Side-chain changes in a minibinder directed at a DUF6511 domain-containing protein

A tryptophan on one of the target's helices, with a phenylalanine immediately after it, is the most distinctive residue of this site. The target is a DUF6511 domain-containing protein from Phyllobacteriaceae, and the binder is a 66-residue protein with three helices. Every structure and outcome described here is a computational prediction, and none has been measured.

Target sequence: MRAAITRFNDAVCACCGRTATGFGYAPKAGQPIAWVCDDEGCLQVAKNSYALKQDEFTRCESRAAGRGGEEGGAFLDSIGETDLAKLTPDQWFEFCRRIVAGYRKGLIDELQNEAPF

Starting binder sequence: VSEKFVKAFEEEMAKARELAKKYPAGSPKAEAVLGLAIVKAMLKVKLGEKRANEIVDSMFEWIEEN

A model of the two together, with the target as the first chain:
């Protein structure tokens, strides 16, 4: 199986999936560190992220990516374009930015609920 | 969320996170690469890998160059 997305990667925030800023969370010394960014929303949910089994986290992340897609679709609607091949480079960058923002928000929302499924 | 999407998402995000190591953490380029990976995963499910590549692969190159 190819490498799974992991919460213990020092480049990836365990709470929002964006790049981490070097803050670490572990419930006690000697346990692996879940790296988080310093955003208050991420810090508030760090223990919930740590508590999930990896497959549960991966499914939360996948649902969050779907919410990112909804944000991207709203951007396309706002510019009246349905053909991705026609986007300018600036529109592509904004499209991707909206998707990442939606993904981040969606993942934080998933982790705040604490439900595995 | 379909199992096809979960598989595509894991595959594309793993590649994108490796690629993003070229750029500073938190940088616009690192974030853009992650966003494109999510887009590519969605397109792979809806349109197949060949069409997804055609649509997005030049944007990965554009990010690296700009």
């Amino acid at each position: 199986m190819r490498a799974a997305i992991t919460r213990f990667n020092d480049a990836v925030c365990a709470c929002c999936g964006r790049t981490a800023t070097g803050f670490g969370y572990a419930p006690k010394a000697g346990q692996p560190i879940a790296w988080v960014c310093d955003d208050e929303g991420c810090l508030q949910v760090a223990k919930n992220s740590y508590a999930l089994k990896q497959d549960e986290f991966t499914r939360c992340e996948s649902r969050a990516a779907g919410r990112g897609g909804e944000e991207g679709g709203a951007f396309l609607d706002s510019i009246g374009e349905t053909d991705l091949a026609k986007l300018t480079p600036d529109q592509w960058f904004e499209f991707c930015r909206r998707i990442v923002a939606g993904y981040r928000k969606g993942l934080i929302d998933e982790l705040q609920n604490e439900a595995p499924f | 969320v379909s199992e096809k999407f979960v598989k595509a998402f894991e595959e594309e995000m793993a590649k994108a996170r490796e690629l993003a190591k070229k750029y500073p953490a938190g940088s616009p380029k690192a974030e853009a690469v992650l966003g494109l990976a999510i887009v590519k995963a969605m397109l792979k499910v809806k349109l197949g890998e060949k069409r997804a590549n055609e649509i997005v692969d030049s944007m990965f190159e554009w990010i690296e160059e700009n």

In the starting model, binder helix 1 lies along target E61, S62 and A65. Helix 2 reaches from target R18 across a largely nonpolar surface that includes W92, F93, C96 and I99, and helix 3 rests against target W92 and P89. Mutations always refer to the binder. Each candidate is made from and compared with the current lead, which is initially the starting design.

The candidate carrying E3D and F5I, both in helix 1, is computed to be unfavorable. Binder E3 originally forms a salt bridge with target R59, while F5 lies against target S62 and A65. The mutant cannot be placed reliably on the target. A shorter acid may fall short of the arginine, and isoleucine lacks the broad face of a ring, but the two effects cannot be separated. Neither mutation is kept.

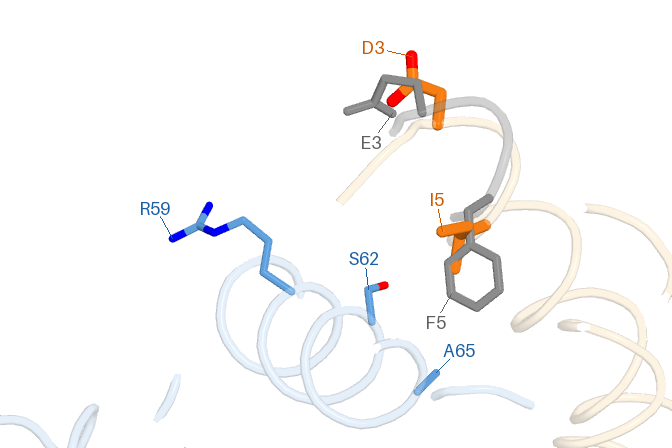
E3D and F5I near target R59, S62 and A65, with old side chains in gray, new ones in orange and target residues in blue. Each close-up shows one of several predicted models, with close polar atoms joined by dashes; a bond that most other predictions lack is treated as absent in the text.

Combining E31I and L34I in helix 2 is computed to be unfavorable. In the current lead both binder residues lie against target R18, and E31 also pairs with its charge. No dependable binding arrangement emerges for the mutant. Loss of the salt bridge is a plausible cause, as is placing two β-branched side chains in a helix, and the pair is dropped.

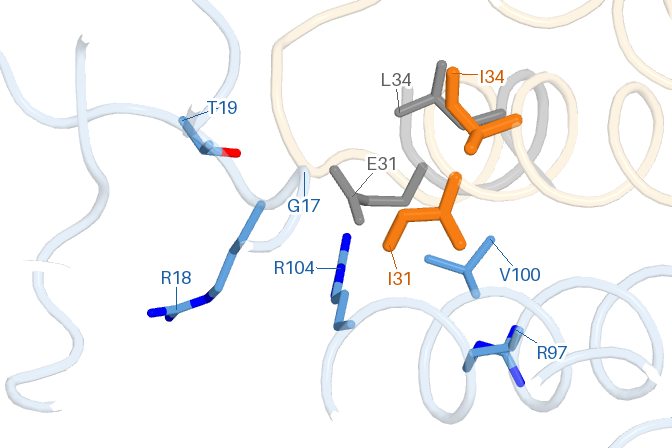
E31I and L34I with target G17, R18, T19, R97, V100 and R104.

R17E, a charge reversal in helix 1, is computed to be unfavorable. Binder R17 forms a salt bridge with target E61, hydrogen-bonds to target Y103 and the G17 backbone, and touches target I5 and V12. With glutamate, the position of the binder becomes uncertain. An acid cannot donate these hydrogen bonds and would probably repel E61, so arginine stays.

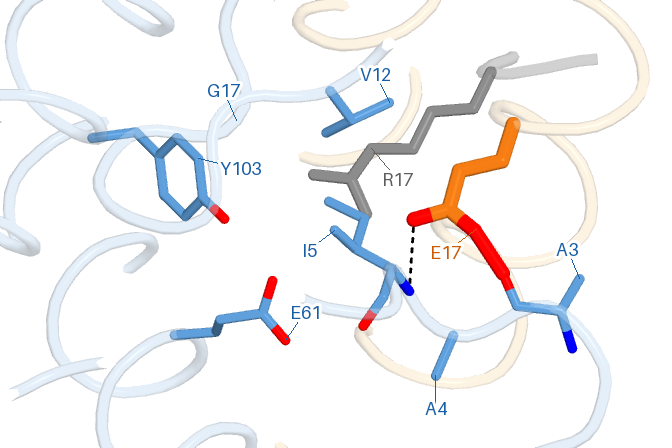
R17E among target residues including I5, V12, G17, E61 and Y103.

Trimming a helix 2 side chain with V39A is computed to be favorable, and this candidate becomes the current lead. The valine rests on target W92 and F95, whereas the alanine only grazes these residues and I99. Reduced contact does not itself explain the gain. Alanine suits a helix better than valine and may also ease crowding against the target's rings.

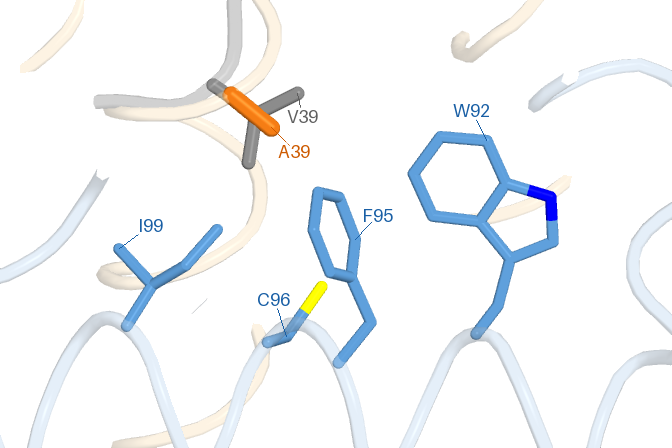
V39A beside target W92, F95, C96 and I99.

On this background, M59H in helix 3 is computed to be unfavorable. Binder M59 lies against target W92. The histidine keeps that contact, reaches target L87 and hydrogen-bonds to the backbone of target L84. These added contacts do not account for the poorer result, and the current lead retains methionine.

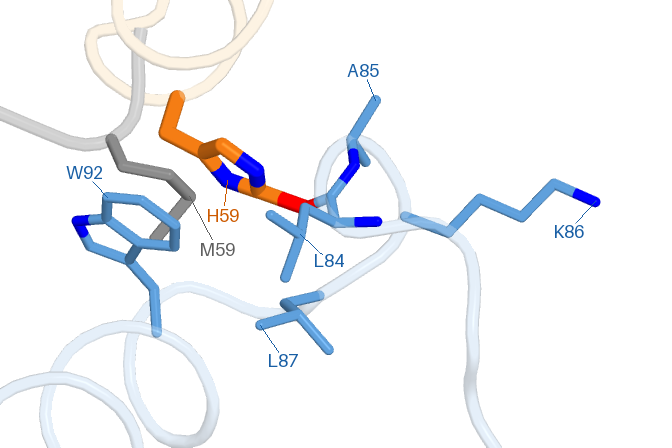
M59H near target L84, L87 and W92, with the old binder laid onto the new pose.

Together, V1Q at the N-terminus and M42H in helix 2 are computed to be favorable, and both enter the current lead. Binder Q1 touches target S62 and R63, just as the valine does. Binder H42 preserves the methionine's contact with target G69 and adds a hydrogen bond to the backbone of target A65. Small residues leave the target backbone accessible here, which may suit a polar ring, although the gain cannot be assigned to either mutation alone.

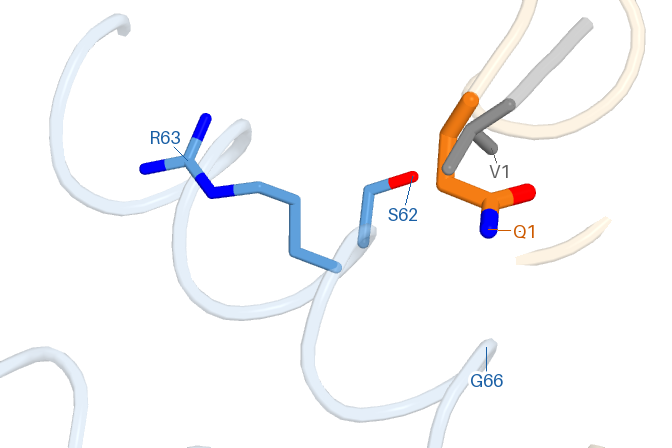
V1Q beside target S62, R63 and G66.

L34Q in helix 2 is computed to be unfavorable and is not retained. Binder L34 sits against target R18, while the glutamine makes only glancing contact with target G17 and V100. Arginine has a nonpolar stem beneath its charged tip, and leucine probably covers it better than an amide does.

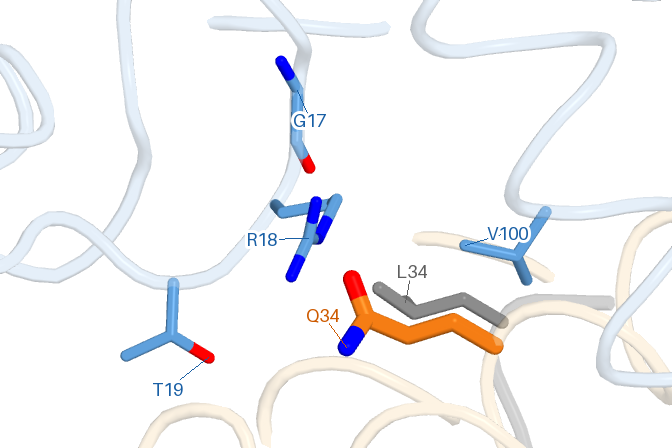
L34Q with target G17, R18, T19 and V100.

The H42T candidate is computed to be strongly unfavorable. Binder H42 contacts target G69 and bonds to the target A65 backbone, and with threonine in its place no reliable complex is predicted. Methionine and histidine both reach the target helix, so threonine is probably too short, even though it can form hydrogen bonds. Histidine remains.

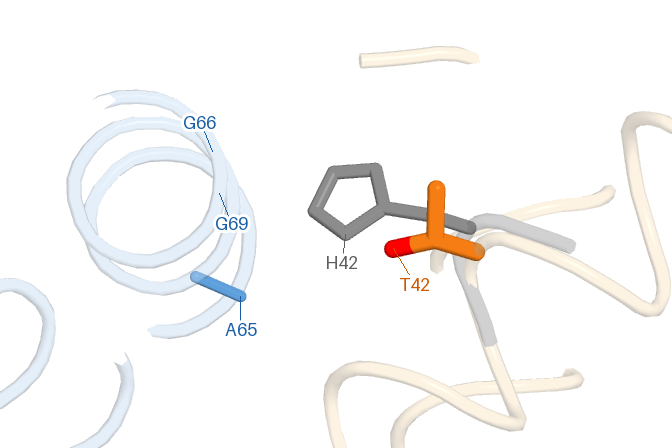
H42T opposite target A65, G66 and G69.

I55Q in helix 3 is computed to be roughly neutral, leaving the current lead unchanged. Binder I55 touches target L84 at this stage, and the glutamine scarcely does. This nonpolar contact therefore seems to contribute little.

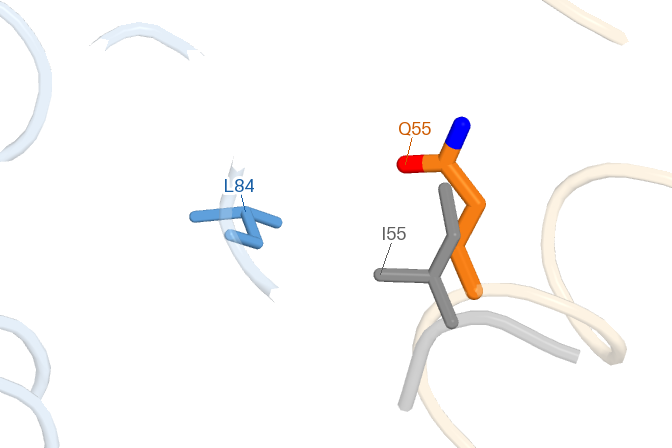
I55Q next to target L84.

Introduced again, now alongside Q1 and H42, M59H is computed to be favorable and joins the current lead. The histidine lies on target W92, as the methionine does, and this time also hydrogen-bonds to it. Binder L34, W62 and I63 gain contacts with target V100, D90 and F93, respectively, while binder E31 eases away from target R18 and binder I55 from target L84. The earlier M59H candidate differs only at positions 1 and 42, and its histidine bonds to the target L84 backbone instead. The value of this residue thus appears to depend on how the rest of the binder seats it.

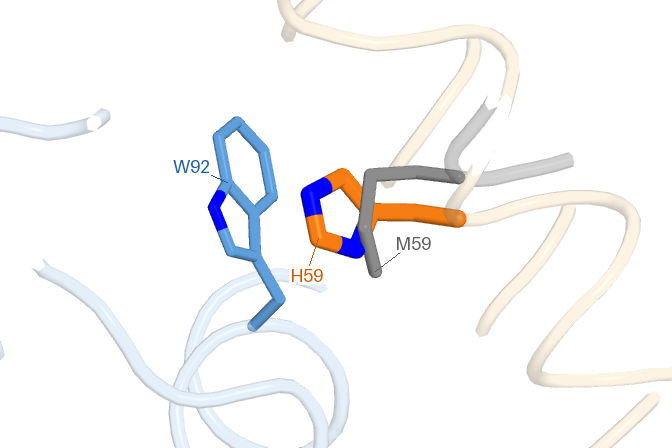
M59H beside target W92.

Replacing that histidine through H59L is computed to be unfavorable. The hydrogen bond and packing between binder H59 and target W92 give way to a leucine with no persistent target contact, and binder W62 leaves target D90. Nonpolar character alone seems insufficient beside this tryptophan, and H59 is kept.

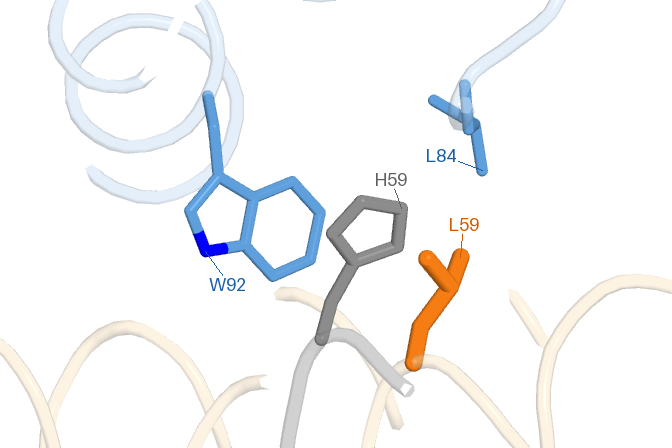
H59L with target L84 and W92.

For L43K in helix 2, the outcome is computed to be strongly unfavorable. Binder L43 rests against target L84, whereas the lysine mutant has no well-defined placement. Pressing a charge against a leucine, with no evident partner to offset the loss of water, is the likely penalty. The current lead keeps L43.

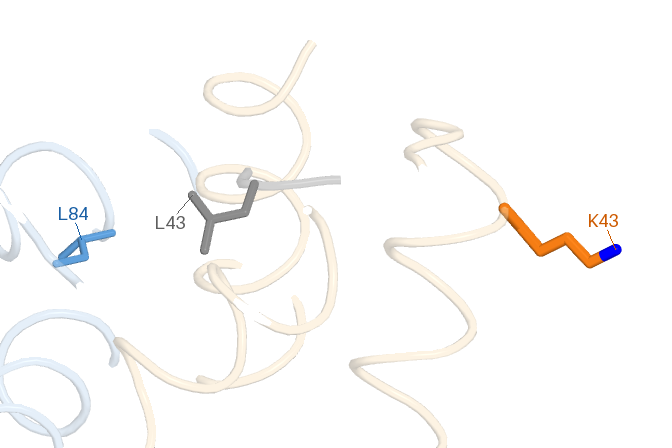
L43K near target L84, with the variant laid onto the earlier design's pose.

A32V, near the start of helix 2, is computed to be about neutral and is not adopted. Binder A32 touches target F93, and the valine extends this contact to target C96 and R97. Meanwhile binder W62 loses target D90 and binder I63 loses target F93. Extra packing by helix 2 may simply be offset by looser packing of helix 3.

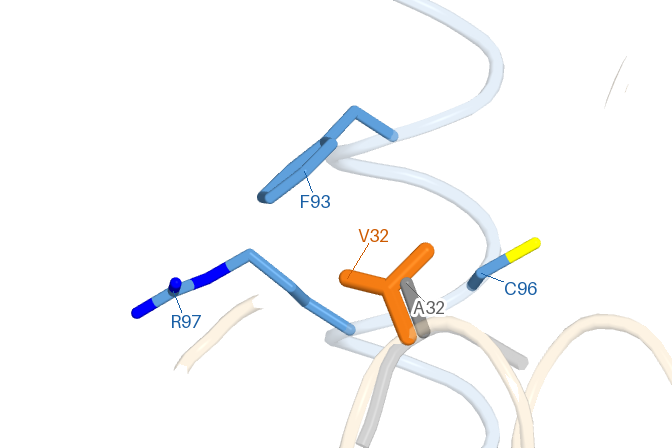
A32V against target F93, C96 and R97.

The pairing of V6A in helix 1 with G35A in helix 2 is computed to be strongly unfavorable, and both are discarded. Binder position 6 is marginal in either form, brushing target T58 and S62 as valine and only S62 as alanine. Binder G35 skims target C96, I99 and V100, whereas A35 presses on C96 and I99. Although binder H42 regains contact with target G69, binder A32, L34 and L36 separate from target F93, V100 and C96, respectively. The added methyl group may wedge the helices apart, but a contribution from V6A cannot be excluded.

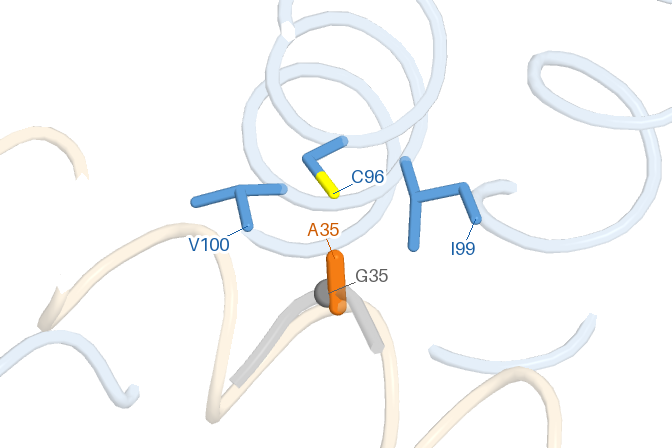
G35A facing target C96, I99 and V100.

A14E in helix 1, combined with H59N in helix 3, is computed to be unfavorable. Binder A14 has no lasting target contact, while the glutamate touches target A4. Binder N59 still lies against target W92 but lacks the histidine's hydrogen bond. Binder H42, I55 and V56 pick up target G69, L84 and W92, respectively, as binder W62 and I63 lose target D90 and F93. This pattern is consistent with H59 helping to position helix 3, though A14E may share responsibility. Neither is carried forward.

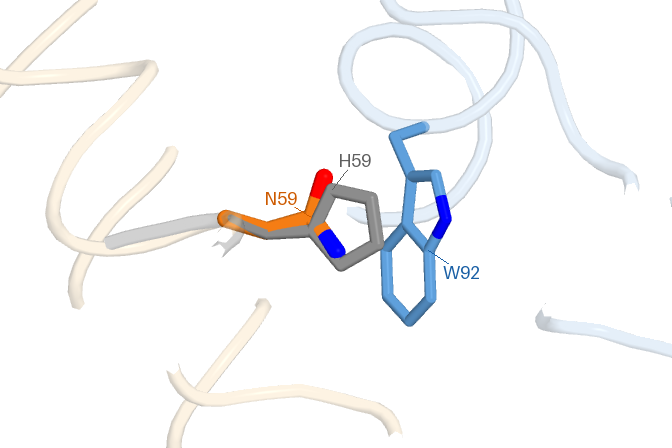
H59N beside target W92.

With E31D in helix 2 and E65N in helix 3, the candidate is computed to be strongly favorable and becomes the current lead. Binder E31 by now only brushes target R18, C96 and V100. The aspartate forms a salt bridge with R18 and rests on V100, which binder L34 releases, and the backbone of binder G26 gains a hydrogen bond to target R18. Binder position 65 makes no sustained target contact with either side chain. The shorter acid probably positions its charge better for R18, but D31 is not tested apart from N65.

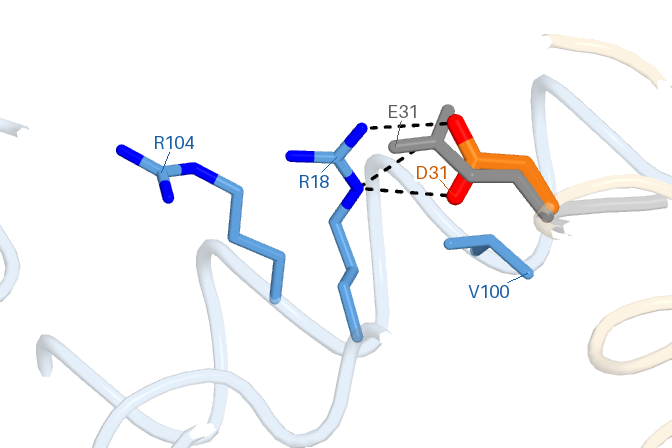
E31D with target R18, V100 and R104.

This candidate is the best design overall. It carries V1Q, E31D, V39A, M42H, M59H and E65N, is computed to be strongly favorable relative to the start, and has a confidently predicted interface.

Final binder sequence: QSEKFVKAFEEEMAKARELAKKYPAGSPKADAVLGLAIAKAHLKVKLGEKRANEIVDSHFEWIENN

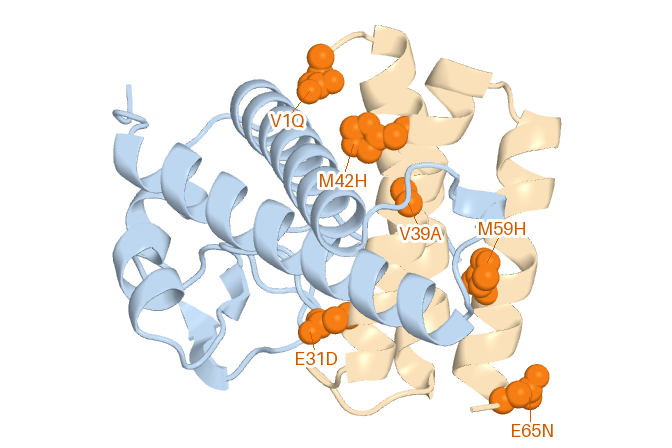
The final complex, with the target in pale blue, the binder in pale orange and side chains that differ from the start as orange spheres.

The predictions favor a nonpolar center held by well-placed polar groups. Binder F5 and F9 supply aromatic surface over target A65, L36 and I38 cover target W92, C96, I99 and Y103, and W62 and I63 meet target F93. Leucine suits binder position 34 against target R18 and position 43 against target L84. Among the polar residues, the models favor arginine at binder position 17 for target E61 and Y103, aspartate at 31 for target R18, and histidine at 42 for the target A65 backbone. Histidine at binder position 59 is preferred only in the background where it bonds to target W92.

Where binder helix 2 approaches the target closely, the predictions favor small residues, namely alanine at 39 and probably glycine at 35, while positions 32 and 55 tolerate the substitutions tried. They disfavor an acid at binder position 17, glutamine at 34, a short side chain at 42, a positive charge at 43 and leucine in place of the bonded histidine at 59. Added contact alone is an unreliable guide at this site, because a closer fit at one position can coincide with the loss of contacts nearby.